# Tuning a minibinder against a Chloroflexia glutaredoxin family protein

The target is a glutaredoxin family protein from a Chloroflexia bacterium, possibly one domain of a longer chain.

Target sequence: MPNMQSKPILYTQADCAESAKVRSWLTDHGIDFTERDASADVEAAQTLAATGTFATPLLVTEKTKVLGFRPEALEVALQLSG

The site combines a helical face (V42, E43, A45, Q46, L48), the strand residue Q13, and loops carrying A14–D15, A38–A40 and G52–T56. The binder is a 79-residue miniprotein that meets it with two helices.

Starting design: QSKKRRLLYEIFKEMLKFLQSGTPSPSEIDSMQNLSTPLMAIFAGEGKLKLKIKPKKRSKTSKKELKKELKENIKILEN

All structures and binding effects here are computed estimates that only experiments could confirm. Each candidate is built on the running best, initially the starting design, and compared with it.

## 1. E10D and L39Y

The candidate comes out far behind in the prediction. In binder helix 1, E10 only grazes target Q46, while L39 in helix 2 rests against target V42 and A45. Tyrosine may fit that small hydrophobic patch poorly, but the variant has no reliable binding pose to inspect.

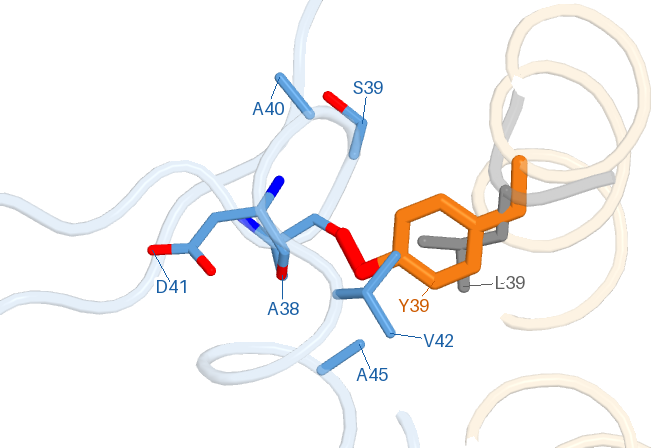
L39Y near target V42 and A45, with the old side chain gray, the new one orange and target residues blue. Here and below, any dashes link polar atoms that lie close in one sampled model; the discussion ignores those that don't recur across predictions.

## 2. E28I, S31H and L35I

Predicted affinity is much lower. All three positions are in helix 2: E28 skims target F54 and A55, S31 hydrogen-bonds to target Q13 and the F54 backbone, and L35 lies against target Q13, A38 and S39. Histidine could crowd the space that serine uses, though the new pose is too uncertain to say.

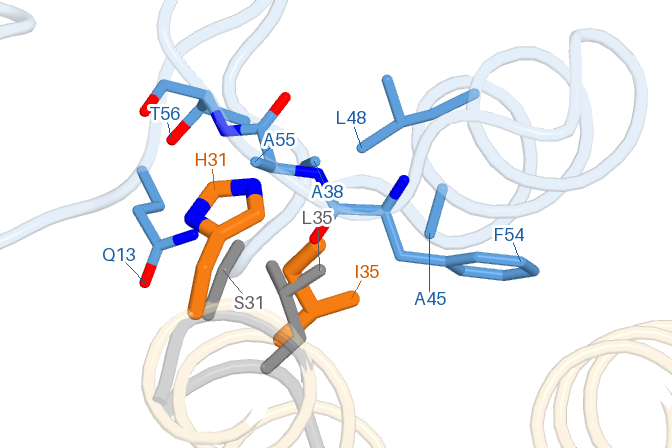
S31H and L35I, overlaid on the earlier pose, with target Q13, A38 and F54.

## 3. K4Y, F18K and M32I

This set comes out far ahead in the prediction. In helix 1, Y4 leans on target V42, which lysine hardly reached, and K18 trades phenylalanine's contact with target F54 for a hydrogen bond to the target G52 backbone. I32 in helix 2 keeps methionine's contact with F54.

The unedited binder E28 now lies against F54 and hydrogen-bonds to its backbone, while binder S31 loses touch with target A55. Better polar pairing with this loop may explain the gain, though no edit is isolated. All three carry forward into the new running best.

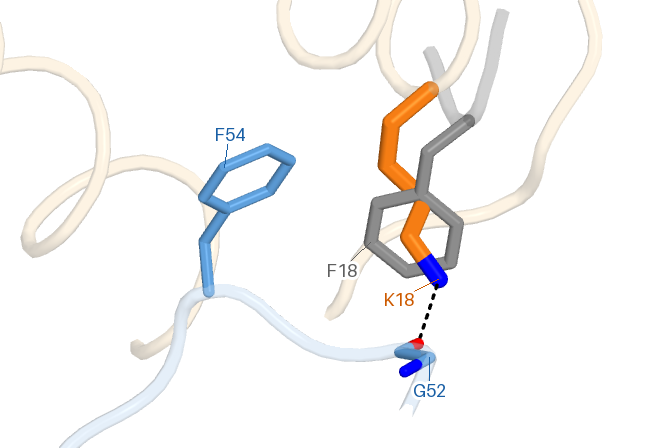
F18K beside target G52 and F54.

## 4. L8Q, E28S and K56R

These edits are predicted to be very harmful, and the binder's placement becomes uncertain. Glutamine makes helix 1's L8 contact with target V42 polar, and serine is probably too short to copy E28's hydrogen bonds to target T53 and F54. K56, in a binder loop, only brushed target A14 and D15.

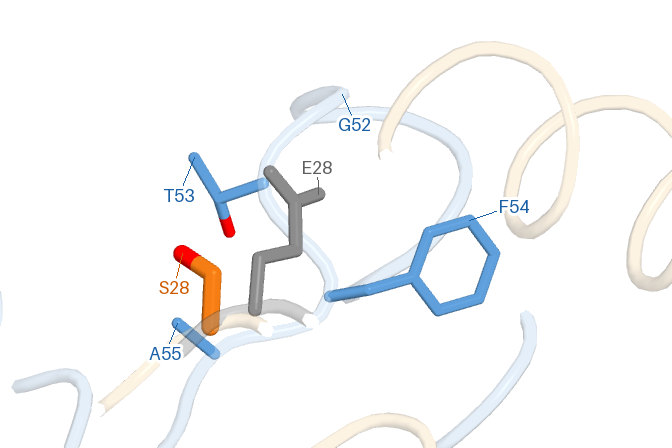
E28S beside target T53 and F54.

## 5. E28K and L39F

The pair falls far behind in the prediction, without a dependable pose. Lysine reverses E28's charge and cannot accept hydrogen bonds from the target loop. Phenylalanine keeps position 39 hydrophobic, but may be the wrong shape for target V42 and A45.

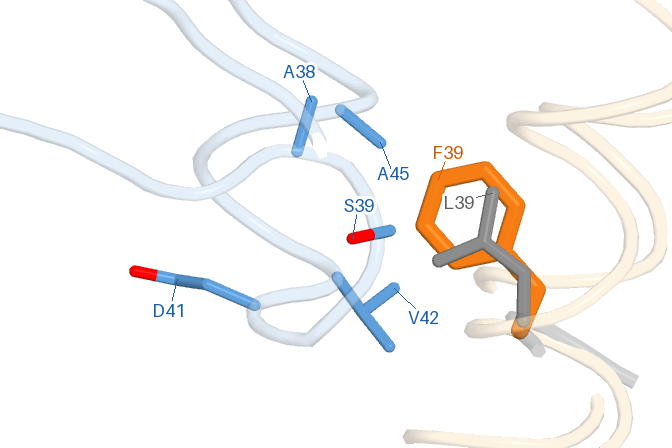
L39F, overlaid on the earlier pose, near target V42 and A45.

## 6. Y4L and P38I

Predicted affinity drops sharply. L4 still touches target V42, I38 in helix 2 touches target S39 as proline did, and binder N34 gains a hydrogen bond to target Q13. However, binder L39 loses target V42 and A45, and binder I42 loses target A40. The cost may therefore lie in how this end of helix 2 sits.

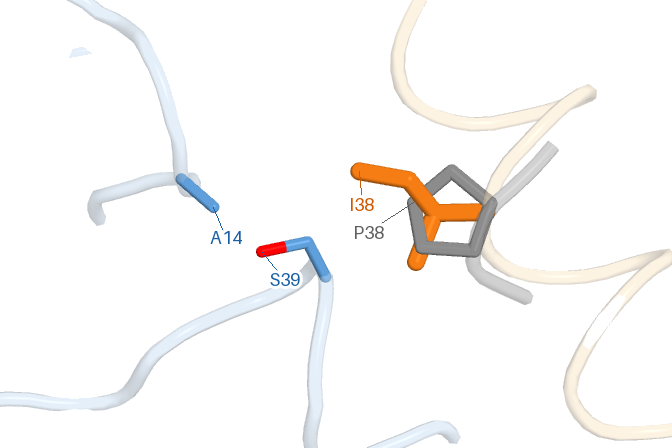
P38I beside target A14 and S39.

## 7. L7N, S31N and L39W

This candidate is far behind in the prediction, and its pose is unresolved. L7N makes helix 1's contact with target V42 and Q46 polar, S31N changes the reach of the hydrogen bonder at target Q13 and F54, and L39W puts a large ring beside V42 and A45. Any could contribute.

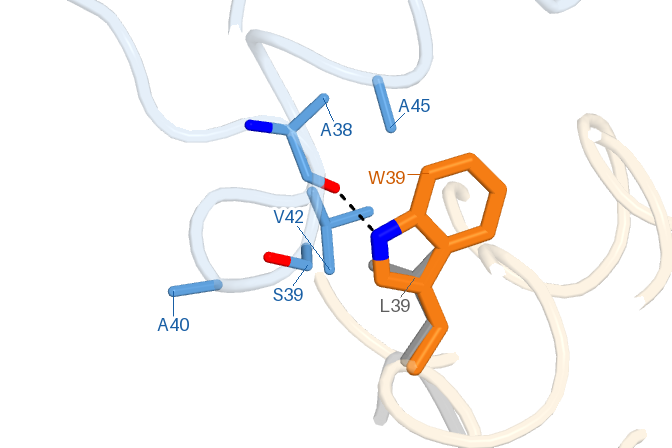
L39W near target V42 and A45.

## 8. L35Y and L39T

Predicted affinity is again much lower, with no trustworthy pose. Tyrosine adds bulk against target Q13, A38 and S39, while threonine offers V42 and A45 less hydrophobic surface. Both smaller and larger replacements for L39 have now accompanied losses, hinting at a need for leucine's shape.

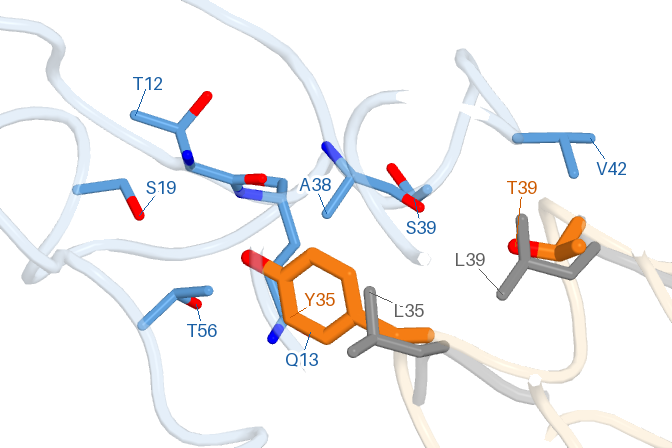
L35Y and L39T, overlaid on the earlier pose, with target Q13, A38, S39 and V42.

## 9. E14D and E28L

Together these are predicted to be strongly harmful. E14 in helix 1 lies against target F54, and the shorter aspartate may not reach it. Leucine at 28 cannot make glutamate's side-chain hydrogen bonds to the same loop. The pose is too doubtful to check either idea.

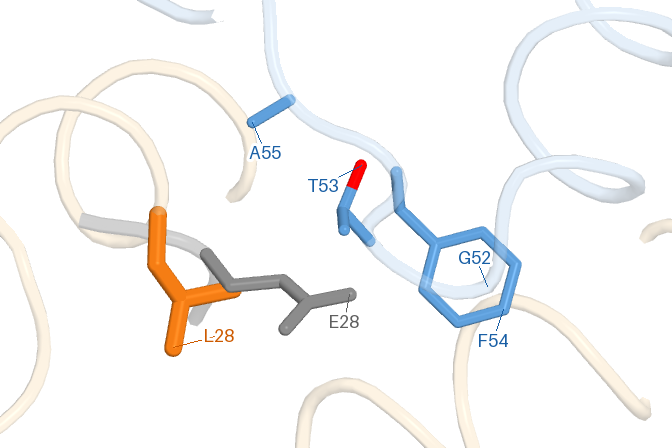
E28L beside target T53 and F54.

## 10. L8I, K18R and I32Q

The trio comes out far behind in the prediction. I8 keeps target V42, Q32 keeps target F54, and R18 keeps the G52 backbone bond while adding contact with F54. Binder S31 gains contact with target A55 and a bond to the T56 backbone, but both E28 and S31 lose their hydrogen bonds to the F54 backbone. Those particular bonds may matter more than the added contacts.

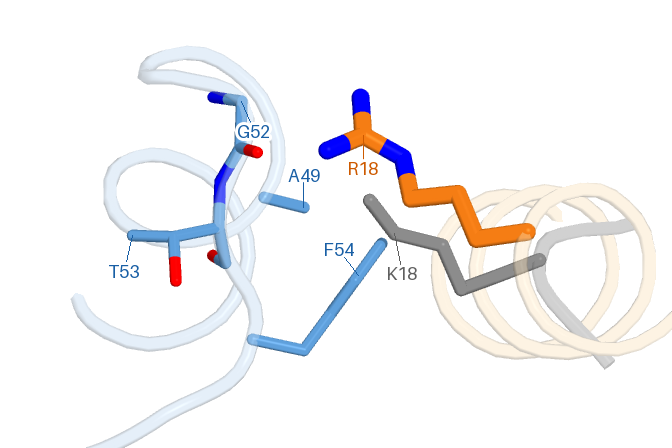
K18R beside target G52 and F54.

## 11. M15F and E28Q

Predicted affinity is far lower, and no clear binding arrangement emerges. M15 in helix 1 nestles against target F54, where a rigid ring may fit less easily. Glutamine keeps E28's length but removes its charge, which could weaken its bonds to the loop.

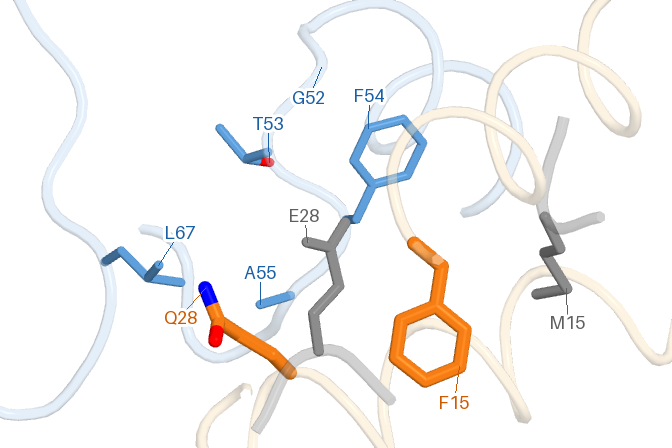
E28Q and M15F around target T53 and F54.

## 12. Y4F, E14K and L39N

This combination is predicted to be very harmful. Y4F drops a hydroxyl near target V42, E14K reverses a charge beside target F54, and L39N brings a polar amide to V42 and A45. The last is an obvious chemical mismatch, but the uncertain pose leaves its role open.

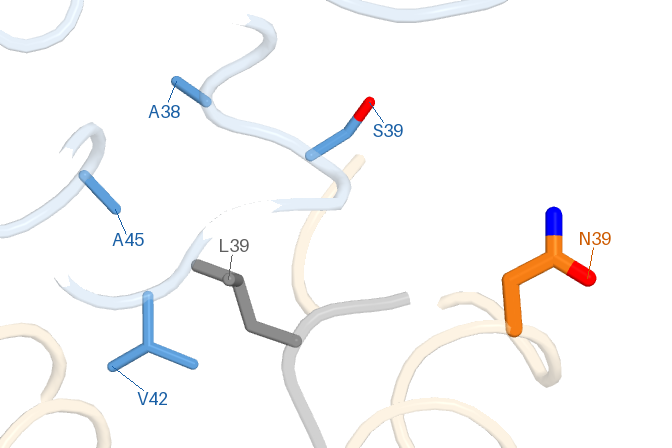
L39N, overlaid on the earlier pose, near target V42 and A45.

## 13. L8Y and E28I

The candidate trails far behind in the prediction. Y8 still meets target V42, but I28 only grazes target T53, giving up glutamate's hydrogen bonds and F54 contact. Binder S31 also loses its F54 backbone bond, L39 loses target A45 and I42 loses target V42, suggesting a loosening along helix 2.

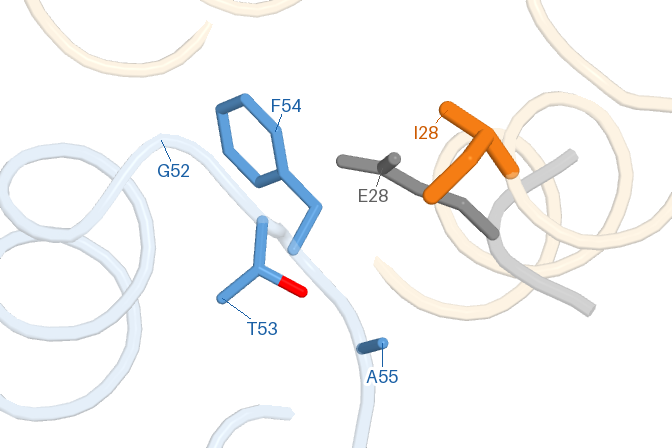
E28I beside target T53 and F54.

## 14. M15E, I32Y and L35H

Predicted affinity falls steeply, with no settled pose. M15E puts a charge against target F54, I32Y adds a bulky ring beside it, and L35H places a polar ring against target Q13, A38 and S39. All three replace nonpolar side chains that probably fit these surfaces better.

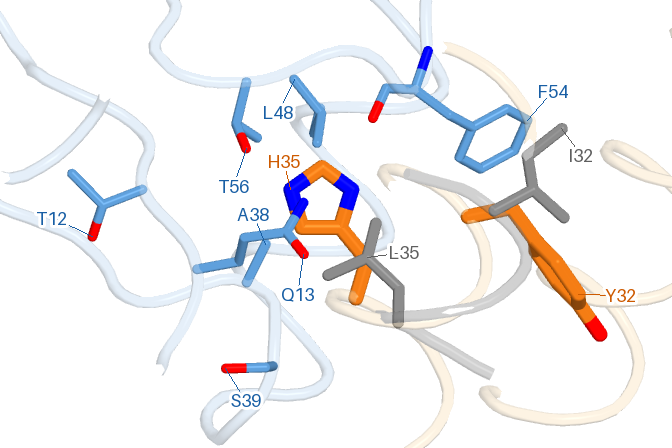
L35H and I32Y, overlaid on the earlier pose, with target Q13, A38, S39 and F54.

## 15. I32A and L39N

These two are predicted to be highly harmful, leaving the pose in doubt. Alanine removes most of the side chain touching target F54, and asparagine replaces the one covering V42 and A45. Both hydrophobic patches probably lose cover at once.

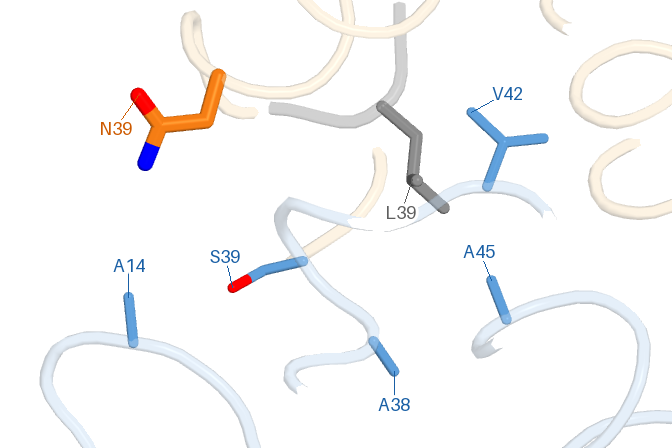
L39N, overlaid on the earlier pose, with target S39, V42 and A45.

## 16. E28R and L35M

The pair comes out far behind in the prediction. R28 hydrogen-bonds to the target T53 backbone but lacks glutamate's hold on F54. M35 touches F54 instead of target Q13, A38 and S39. Each finds a partner, apparently without making up for the ones it leaves.

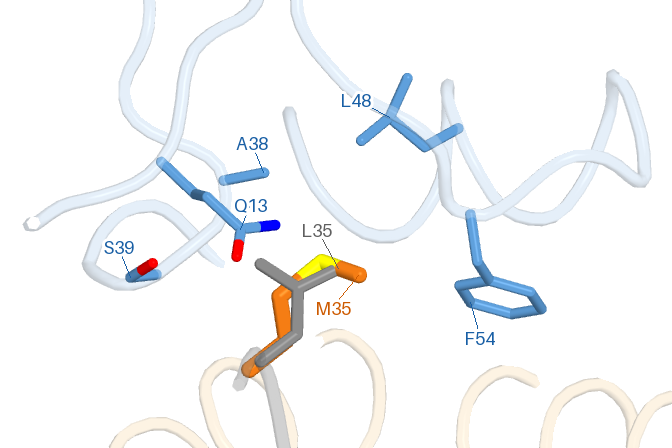
L35M with target Q13, A38, S39 and F54.

## 17. Y4K and P38H

This pair comes out ahead in the prediction. The restored K4 touches target V42, so that contact does not require tyrosine. H38 keeps proline's contact with target S39, reaches A14 and hydrogen-bonds to D15. Binder N34 now lies against target Q13 and hydrogen-bonds to it and the A14 backbone, although binder I42 loses V42.

Isoleucine at 38 also accompanied an N34–Q13 bond, yet lost in the prediction. Histidine's polar reach to D15 is thus a plausible difference, though Y4K may contribute. Both edits enter the running best.

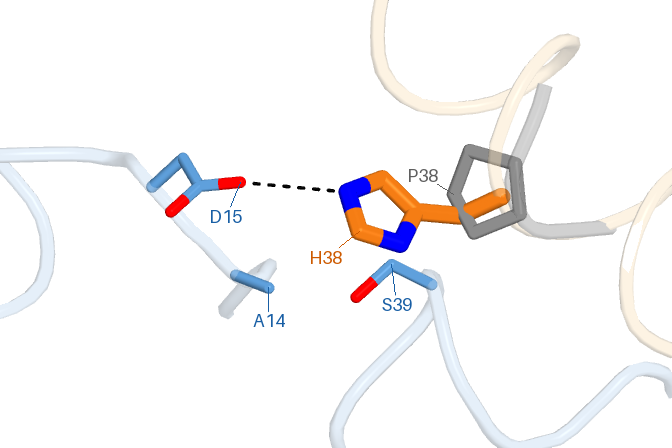
P38H with target A14, D15 and S39.

## 18. I11Q, E28Q and L35N

Predicted affinity is much lower, and the pose is unreliable. Polar amides replace helix 1's I11, which lies against target A45 and Q46, and L35, which now spans target Q13, A38, S39 and F54. E28 loses its charge beside the F54 backbone too, so both packing and hydrogen bonding may suffer.

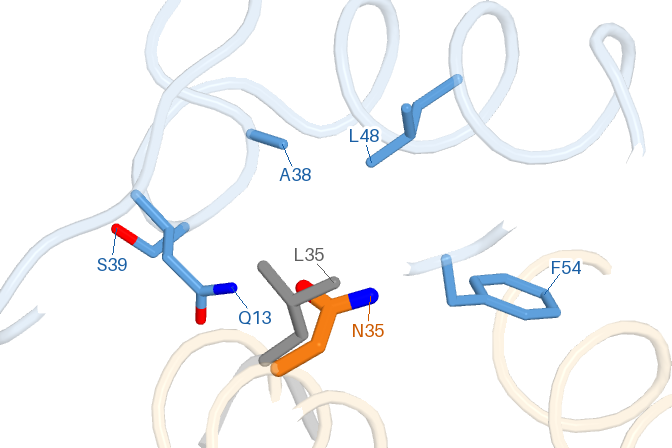
L35N, overlaid on the earlier pose, with target Q13, A38, S39 and F54.

## What this target wants from a binder

The overall best is candidate 17, which differs from the start by F18K, M32I and P38H. It is far ahead of the start in the prediction, with a confidently modelled interface.

Final design: QSKKRRLLYEIFKEMLKKLQSGTPSPSEIDSIQNLSTHLMAIFAGEGKLKLKIKPKKRSKTSKKELKKELKENIKILEN

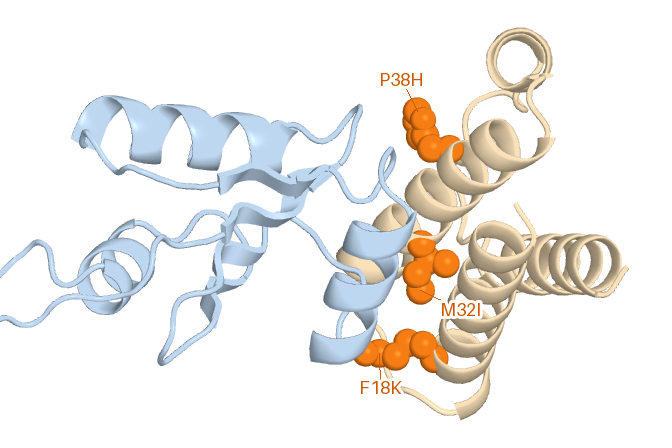
The final complex, with the target pale blue, the binder pale orange and side chains that differ from the start as orange spheres.

The predictions favor nonpolar, nonaromatic side chains on the hydrophobic patches: binder L7, L8, I11 and L39 over target V42 and A45, M15 and I32 against target F54, and L35 bridging from F54 to Q13, A38 and S39. Binder E14 also flanks F54.

Around these, they favor well-placed hydrogen bonders: binder K18 for the target G52 backbone, E28 and a small S31 for the F54 backbone, S31 and N34 for Q13, and H38 for D15.

The changes to avoid are replacing binder E28, L35 or L39, and putting rings or polar groups into the hydrophobic contacts. Every candidate that altered one of those three residues falls far behind in the prediction, even with conservative swaps. Since edits always came in groups, these position-level preferences remain inferences.